A patch of protein surface that mixes arginines and acidic side chains with exposed hydrophobic groups poses a double problem: a binder must cover the greasy parts without burying charges that lack a partner. The target here, a carrier domain-containing protein from Actinomycetes, presented such a patch to an antibody Fv.

Target sequence: MNTTKDRLRRVLVDSLRLPRRPESIPDSGLREELGIDSVMGLEFLIWVENEFGIQIQDEDLNVELVDSLDKLAEYVDSRTAAAAG

Starting heavy and light chains: VH: QVQLVQSGAEVKKPGASVKVSCKGSGYTDDDYTDHWVRQAPGQRLEWIGEIKAHNGKAKYNQKFKGRVTLTVDISASTAYMELSSLRSEDTAVYYCAREFFDDDPWNTIWGQGTLVTVSS VL: DVVMTQSPLSLPVTPGEPASISCRSSQSLVGGNGFIWLNWYLQKPGQSPQLLIYGVSNRASGVPDRFSGSGSGTDFTLKISRVEAEDVGVYYCMQENRYSVTFGQGTKVEIK

Co-folded model of the target and the binder:
């Protein structure tokens, strides 16, 4: 089954062309673990928008949202539920 | 151990199409990318395109625009490359190469190659 | 497309001695994330290519430590610290970017 976090890991690896398996991506500390700077983080979040068909609010388009897959998955789920509702 | 086995050699006339298959074993995840690469006699390796297994999204070398179609059957672990409107300069050994992560962070395994000969 | 240029194209070697192969790209290979998808392959006689080095300097599984890769920007090098008879074949560098994959011409390594 592809959880939101599983899909986010695949998007992360694909968008940033990381030399890592999706399942090797940790749940937190991503910026330091993967060497993600602000430009990379914003690029990743744009790919997330396309993958899930959501729009991340301008005030949320920052690299801190990238640091935790739990928090990012929660954000994505809330935006997906709002769009459906 | 990951292995890729390709379909057998083909002889085609100009204007025909060829479809080469590439069946994998030893890797069950769908997080791999299959590349197709050819090598004409005495020439360098030439990238044809790639396809990501999990979403079927393909990317093509512009040189082959409109003549190549890549597909994947994830359940059979098999990739296909179809090249149409064949010309004599398409005579080459065609390889599939699977990029994936295994015990190491990265690996690429190649099939044995498929000779496609295009002649009148 | 990124053009990859190898030198030398032919490299006769004496077993036990070092060998060095150069690969130059027509444009910088540094990606947005700082990773460089520059790989080296060996195609032994009668075989399909096999991965030696990925990401400039990382040895693939099962590759002996006599193989090493280095470089940055546009200039990359594969070194074999002590050539063995089994190392004969054609060595290719390859770059992979967002748009395409391109290979060098190949360097034929053979025992002299």
């Amino acid at each position: 089954m592809n959880t939101t976090k599983d899909r986010l890991r695949r998007v992360l690896v694909d968008s940033l062309r990381l030399p890592r398996r999706p399942e090797s991506i940790p749940d937190s500390g991503l910026r330091e673990e993967l060497g993600i700077d602000s430009v990379m983080g914003l690029e990743f979040l744009i790919w997330v928008e396309n993958e899930f068909g959501i729009q991340i609010q301008d005030e949320d388009l920052n690299v801190e949202l990238v640091d935790s897959l739990d928090k990012l998955a929660e954000y994505v789920d809330s935006r997906t539920a709002a769009a459906a509702g | 151990q990951v292995q890729l086995v390709q379909s057998g050699a083909e002889v085609k006339k100009p204007g025909a199409s060829v479809k080469v298959s590439c069946k994998g074993s030893g890797y069950t995840d769908d997080d791999y990318t299959d590349h197709w690469v050819r090598q004409a006699p005495g020439q360098r390796l030439e990238w044809i395109g790639e396809i990501k297994a999990h979403n079927g999204k393909a990317k093509y070398n512009q040189k082959f625009k409109g003549r190549v179609t890549l597909t994947v059957d994830i359940s059979a672990s098999t990739a296909y490359m179809e090249l149409s409107s064949l010309r004599s300069e398409d005579t080459a050994v065609y390889y599939c190469a699977r990029e994936f992560f295994d015990d190491d962070p990265w690996n690429t395994i190649w099939g044995q190659g498929t000779l496609v000969t295009v002649s009148s | 497309d990124v053009v990859m240029t190898q030198s030398p194209l032919s490299l006769p070697v004496t077993p036990g001695e070092p060998a060095s192969i150069s690969c130059r790209s027509s444009q910088s290979l540094v990606g947005g994330n700082g990773f460089i998808w520059l790989n080296w392959y060996l195609q032994k006689p009668g075989q399909s290519p096999q991965l030696l080095i990925y990401g400039v300097s990382n040895r693939a599984s099962g590759v002996p430590d006599r193989f090493s890769g280095s470089g940055s920007g546009t200039d990359f090098t594969l070194k074999i610290s002590r050539v063995e008879a089994e190392d004969v074949g054609v060595y290719y560098c390859m770059q992979e970017n967002r748009y395409s994959v391109t290979f060098g011409q190949g360097t034929k390594v053979e025992i002299k």

Every structure and outcome below reflects a computed view of the interface, and none was measured in a laboratory. Residues were numbered sequentially along each chain, without an antibody numbering scheme. Each trial was built on and compared with the best design so far, called the template.

## Trial 1: heavy F101Y

The starting design had no reliable bound arrangement, so its contacts were unknown. Heavy F101Y added a hydroxyl to a ring in CDR-H3. Predicted binding weakened relative to the template. The variant could not be placed reliably either, leaving the cause open.

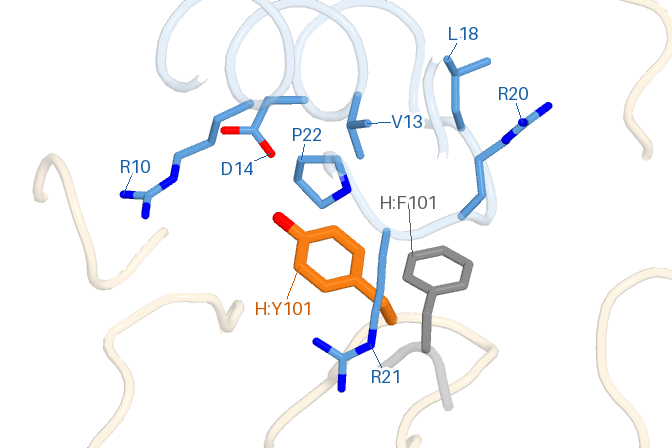
Heavy F101Y near target Arg10, Asp14, Arg20 and Arg21, with the old side chain gray, the new one orange and target residues blue. Throughout, dashed lines are the polar contacts of just the one model drawn; only those that persist from model to model count as bonds in the text.

## Trial 2: light W37D

Light W37D exchanged a large aromatic side chain in CDR-L1 for a small acid. The modelled interface was plausibly less stable, with no dependable contacts to explain why.

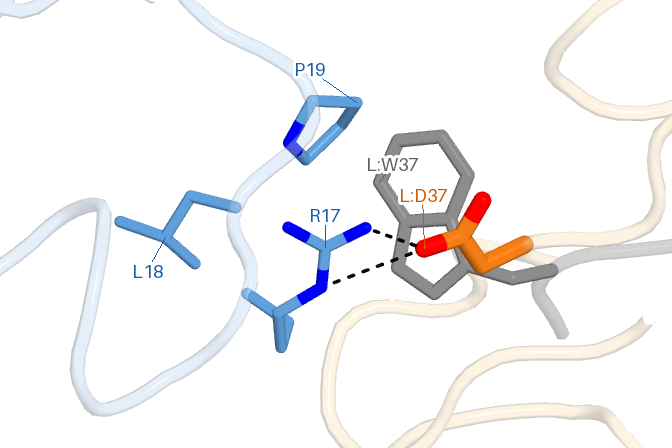
Light W37D beside target Arg17, Leu18 and Pro19.

## Trial 3: light E96L

Light E96L replaced an acid in CDR-L3 with a hydrophobic side chain. The variant was expected to bind less tightly than the template, and its position on the target remained uncertain.

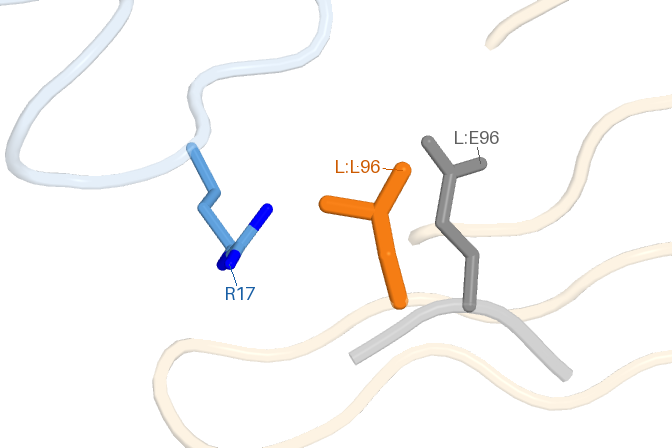
Light E96L beside target Arg17.

## Trial 4: heavy H54N

Heavy H54N swapped an imidazole in CDR-H2 for a smaller amide. The predicted hold on the target was looser, again without a trustworthy structure to interpret.

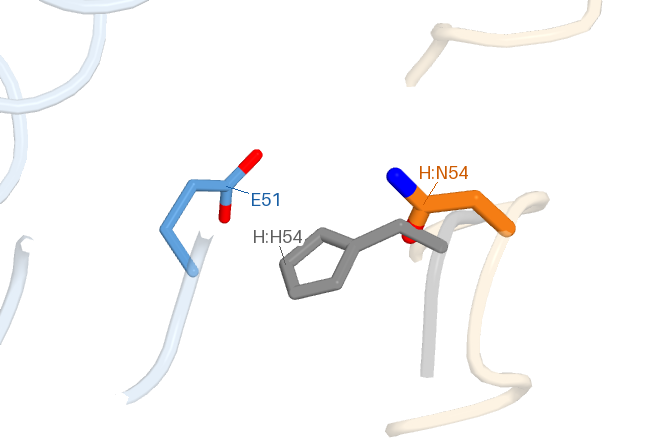
Heavy H54N near target Glu51, with the old binder laid onto the new pose.

## Trial 5: heavy F101E, light F35T and E96I

Heavy F101E and light F35T removed two aromatic rings, while light E96I removed a charge. The computed complex seemed more loosely bound. Its geometry was unresolved, and the starting design remained the template.

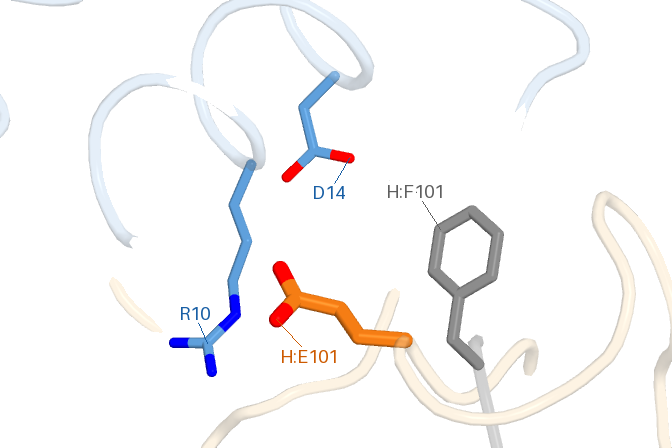
Heavy F101E near target Arg10 and Asp14, with the old binder laid onto the new pose.

## Trial 6: heavy K52F and P105E, light N33E

Heavy K52F replaced a positive charge in CDR-H2 with a ring, while heavy P105E and light N33E added acids to CDR-H3 and CDR-L1. Together they appeared to improve predicted binding greatly, and the variant became the template.

A well-defined complex emerged. Heavy Phe52 rested against target Asp14 and Trp47. Light Glu33 formed a salt bridge with target Arg20, lay against target Pro19 and Leu34, and shared a backbone-to-backbone hydrogen bond with that leucine. Heavy Glu105 made no consistent contact. Aromatic packing and charge pairing probably helped, but no substitution was tested alone.

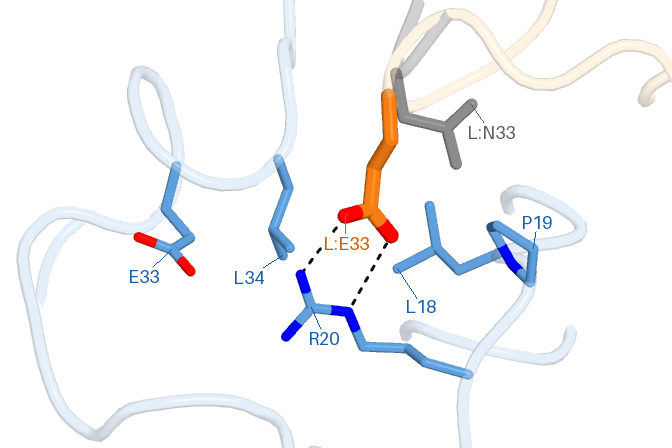
Light N33E near target Pro19, Arg20 and Leu34, with the old binder laid onto the new pose.

## Trial 7: light E33L, F35Y and E96T

Light E33L and E96T removed the acids paired with target Arg20 and Arg17, respectively, and light F35Y altered a ring touching target Pro19. Predicted binding weakened sharply, and the Fv no longer had a clear placement. Losing two salt bridges may have contributed, though the three effects could not be separated.

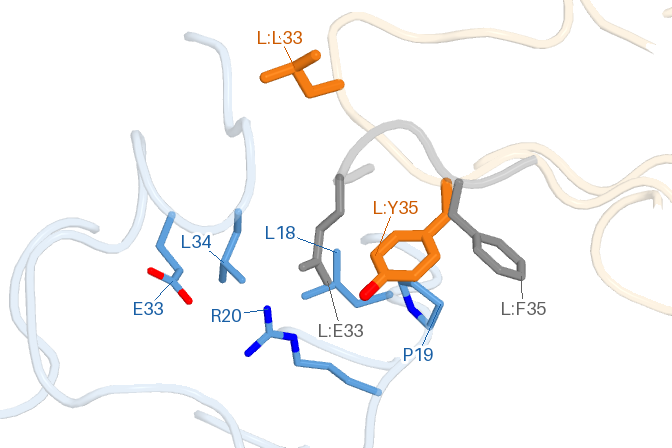
Light E33L and F35Y near target Pro19, Arg20 and Leu34, with the variant laid onto the template's pose.

## Trial 8: light E96L

Light E96L was tried again, now where Glu96 both touched target Arg17 and paired with its charge. The modelled interface was plausibly more stable, and the substitution was carried forward.

Light Leu96 kept the packing without the salt bridge. Leucine may have suited the arginine's hydrocarbon stem while costing less to bury than a carboxylate. The same substitution had fared worse in trial 3, suggesting that its benefit depended on the interface established since.

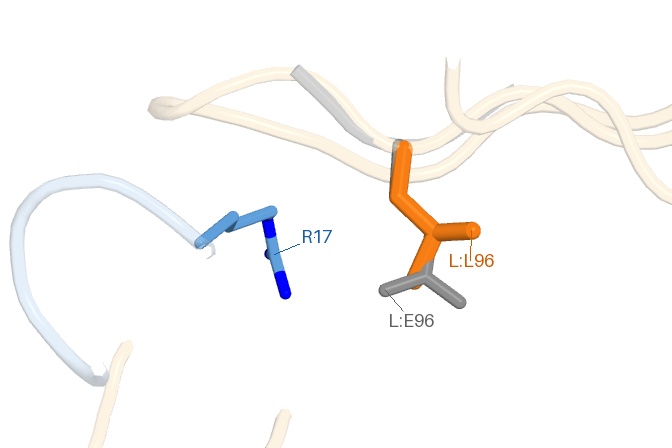
Light E96L and target Arg17.

## Trial 9: light Y99K

Light Y99K replaced a CDR-L3 tyrosine that lay against target Glu43 and hydrogen-bonded to it. The variant was expected to bind about as well as the template, which was retained. Light Lys99 found no lasting partner, but light Arg98 gained packing against target Glu43, perhaps offsetting the loss.

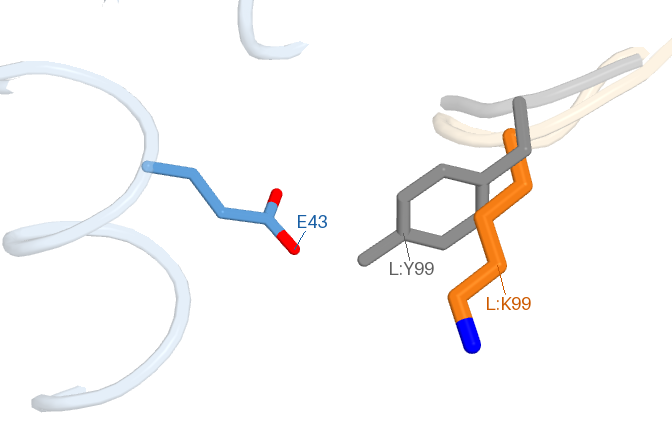
Light Y99K beside target Glu43.

## Trial 10: light R98Y

Light R98Y replaced a CDR-L3 arginine that touched target Leu16 and Met40 and formed a salt bridge with target Glu43. The predicted hold became far looser. Light Tyr98 made no consistent contact, and the Fv sat differently. Arginine probably suited this spot because it offered both a hydrocarbon stem and a positive tip.

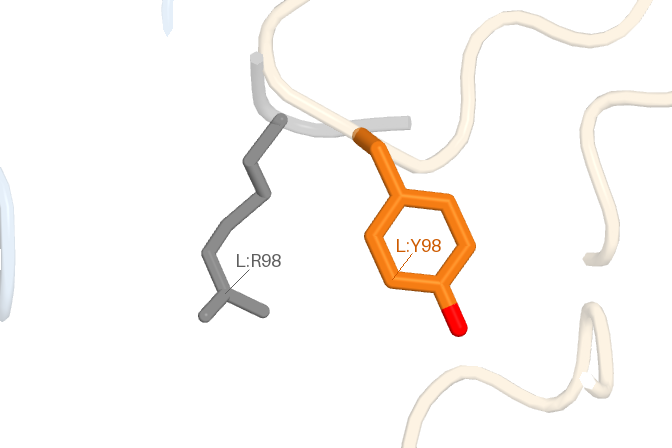
Light R98Y, with the old binder laid onto the new pose and no target residue close enough to draw.

## Trial 11: light G32K, F35Y and L96E

Light G32K put a long, charged side chain where a CDR-L1 glycine grazed target Leu18, Pro19, Leu34 and Met40. Light F35Y and L96E changed the residues against target Pro19 and Arg17. The computed complex seemed far more loosely bound and lacked a settled geometry. Lysine may have crowded the hydrophobic patch, and L96E undid an earlier gain, but the share of each was unknown.

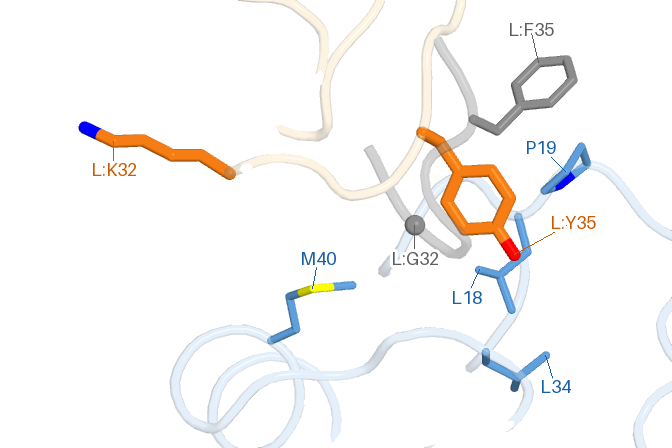
Light G32K and F35Y near target Leu18, Pro19, Leu34 and Met40, with the variant laid onto the template's pose.

## Trial 12: heavy H54Q, light E33S and R98H

Heavy H54Q replaced a histidine that touched target Arg10 and hydrogen-bonded to target Asp14. Light E33S and R98H changed the partners of target Arg20 and Glu43. The set appeared to impair predicted binding severely, leaving no reliable arrangement. Lost charge pairing was a possible cause, though no substitution could be singled out.

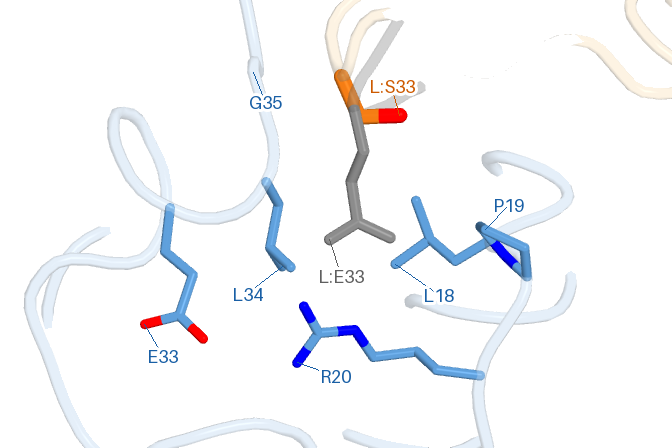
Light E33S near target Pro19, Arg20 and Leu34, with the variant laid onto the template's pose.

## Trial 13: light G32A

Light G32A added a methyl group where glycine brushed target Leu18, Pro19, Leu34 and Met40. Predicted binding improved, and this variant became the template.

Light Ala32 made only faint contacts, with target Leu16, Leu18, Leu34, Gly35 and Met40. The methyl may have filled a small hydrophobic gap or steadied the loop, although such slight contacts could not establish either explanation.

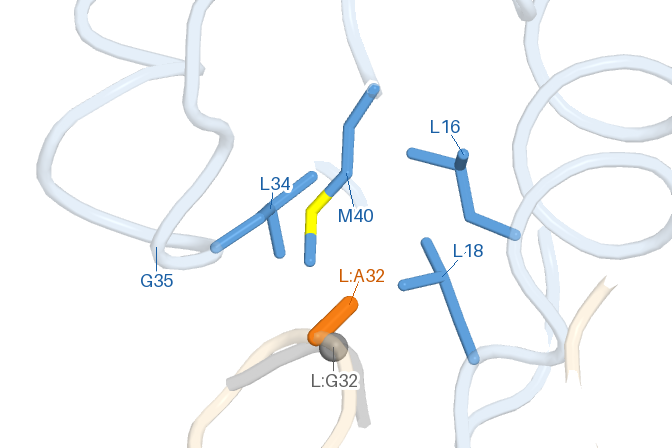
Light G32A among target Leu16, Leu18, Leu34, Gly35 and Met40.

## Trial 14: light S100L

Light S100L enlarged a CDR-L3 serine that only just reached target Arg17. The modelled interface was plausibly much less stable. Leucine touched that arginine just as faintly, so the contacts did not explain the drop.

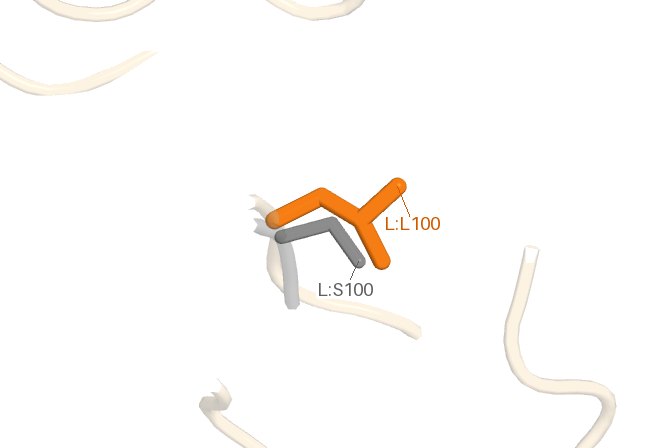
Light S100L, with no target residue close enough to draw.

## Trial 15: light W37N, L96E and N97E

Light W37N, L96E and N97E altered three neighbors of target Arg17. Light Trp37 hydrogen-bonded to its backbone and lay against both it and target Pro19. Light Leu96 pressed against the arginine, and the backbone of light Asn97 hydrogen-bonded to it. The variant was expected to bind far less tightly and could not be placed with confidence. Stripping nonpolar cover from around the arginine was a plausible joint cause.

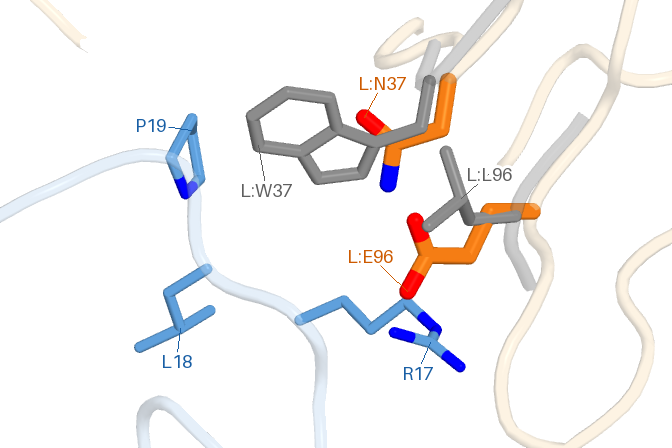
Light W37N and L96E near target Arg17, Leu18 and Pro19, with the variant laid onto the template's pose.

## Trial 16: light Y99P

Light Y99P put proline in place of the tyrosine that engaged target Glu43. The predicted hold was much looser. Proline made no steady contact, and packing was lost between heavy Phe101 and target Arg21, light Glu33 and target Pro19, and light Arg98 and target Leu16. Since lysine had been tolerated here, proline's constrained backbone was a likelier cause than the missing tyrosine.

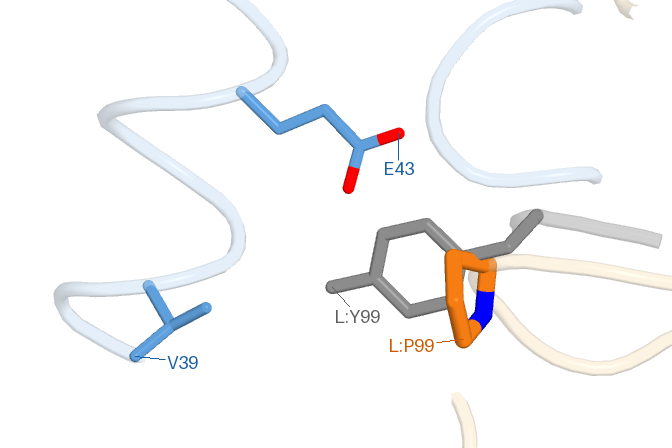
Light Y99P near target Val39 and Glu43.

## Trial 17: light E33W

Light E33W replaced the acid that paired with target Arg20 and touched target Pro19 and Leu34. It appeared to impair predicted binding greatly. Light Trp33 lay against target Arg20 and Leu34, kept the backbone hydrogen bond to that leucine and added one to the backbone of target Glu33. These contacts apparently could not replace the salt bridge and the packing against the proline.

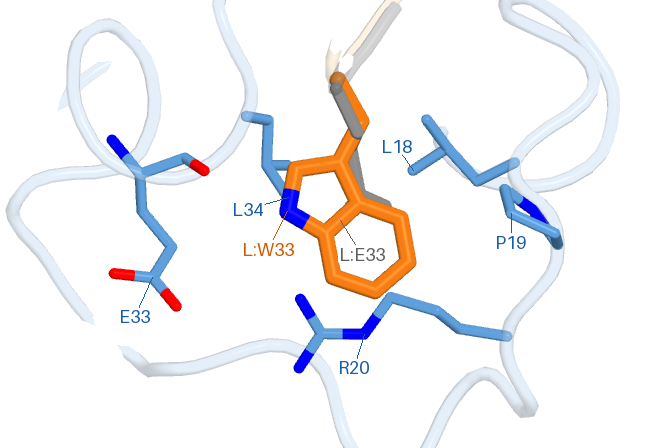
Light E33W near target Pro19, Arg20, Glu33 and Leu34.

## The resulting design

The best design came from trial 13 and carried heavy K52F and P105E with light G32A, N33E and E96L. It had a confidently modelled interface and was predicted to bind far better than the start.

Final heavy and light chains: VH: QVQLVQSGAEVKKPGASVKVSCKGSGYTDDDYTDHWVRQAPGQRLEWIGEIFAHNGKAKYNQKFKGRVTLTVDISASTAYMELSSLRSEDTAVYYCAREFFDDDEWNTIWGQGTLVTVSS VL: DVVMTQSPLSLPVTPGEPASISCRSSQSLVGAEGFIWLNWYLQKPGQSPQLLIYGVSNRASGVPDRFSGSGSGTDFTLKISRVEAEDVGVYYCMQLNRYSVTFGQGTKVEIK

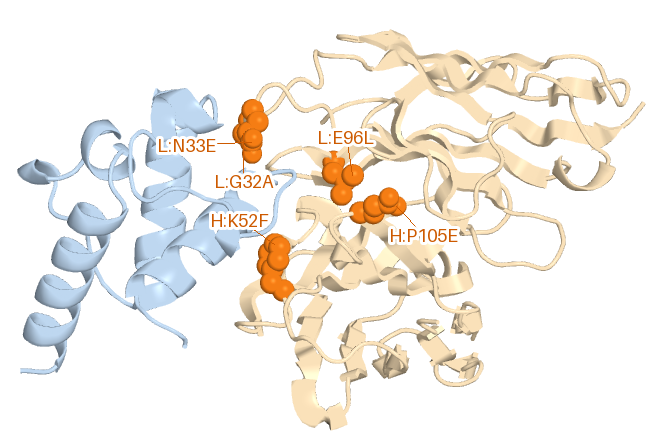
The whole final complex, with the target pale blue, the binder pale orange and side chains that differ from the start as orange spheres.

## What the predictions favored

The predictions favored acids facing the target's arginines. Light Glu33 paired with target Arg20, heavy Asp30 with target Arg10, heavy Glu50 with target Arg17, and heavy Asp31 and Asp104 with target Arg21, although these heavy-chain acids were never varied. Light position 98 favored arginine, which reached both target Glu43 and the hydrophobic surface nearby.

Nonpolar packing completed the interface: heavy Phe52 against target Trp47, light Leu96 and Trp37 along target Arg17, and light Phe35 and heavy Phe101 around target Pro19. Light position 32 favored a small alanine, while light position 99 accepted tyrosine or lysine. The predictions argued against trading the charges at light positions 33 and 98 for aromatic bulk, and against proline at light 99 or leucine at light 100.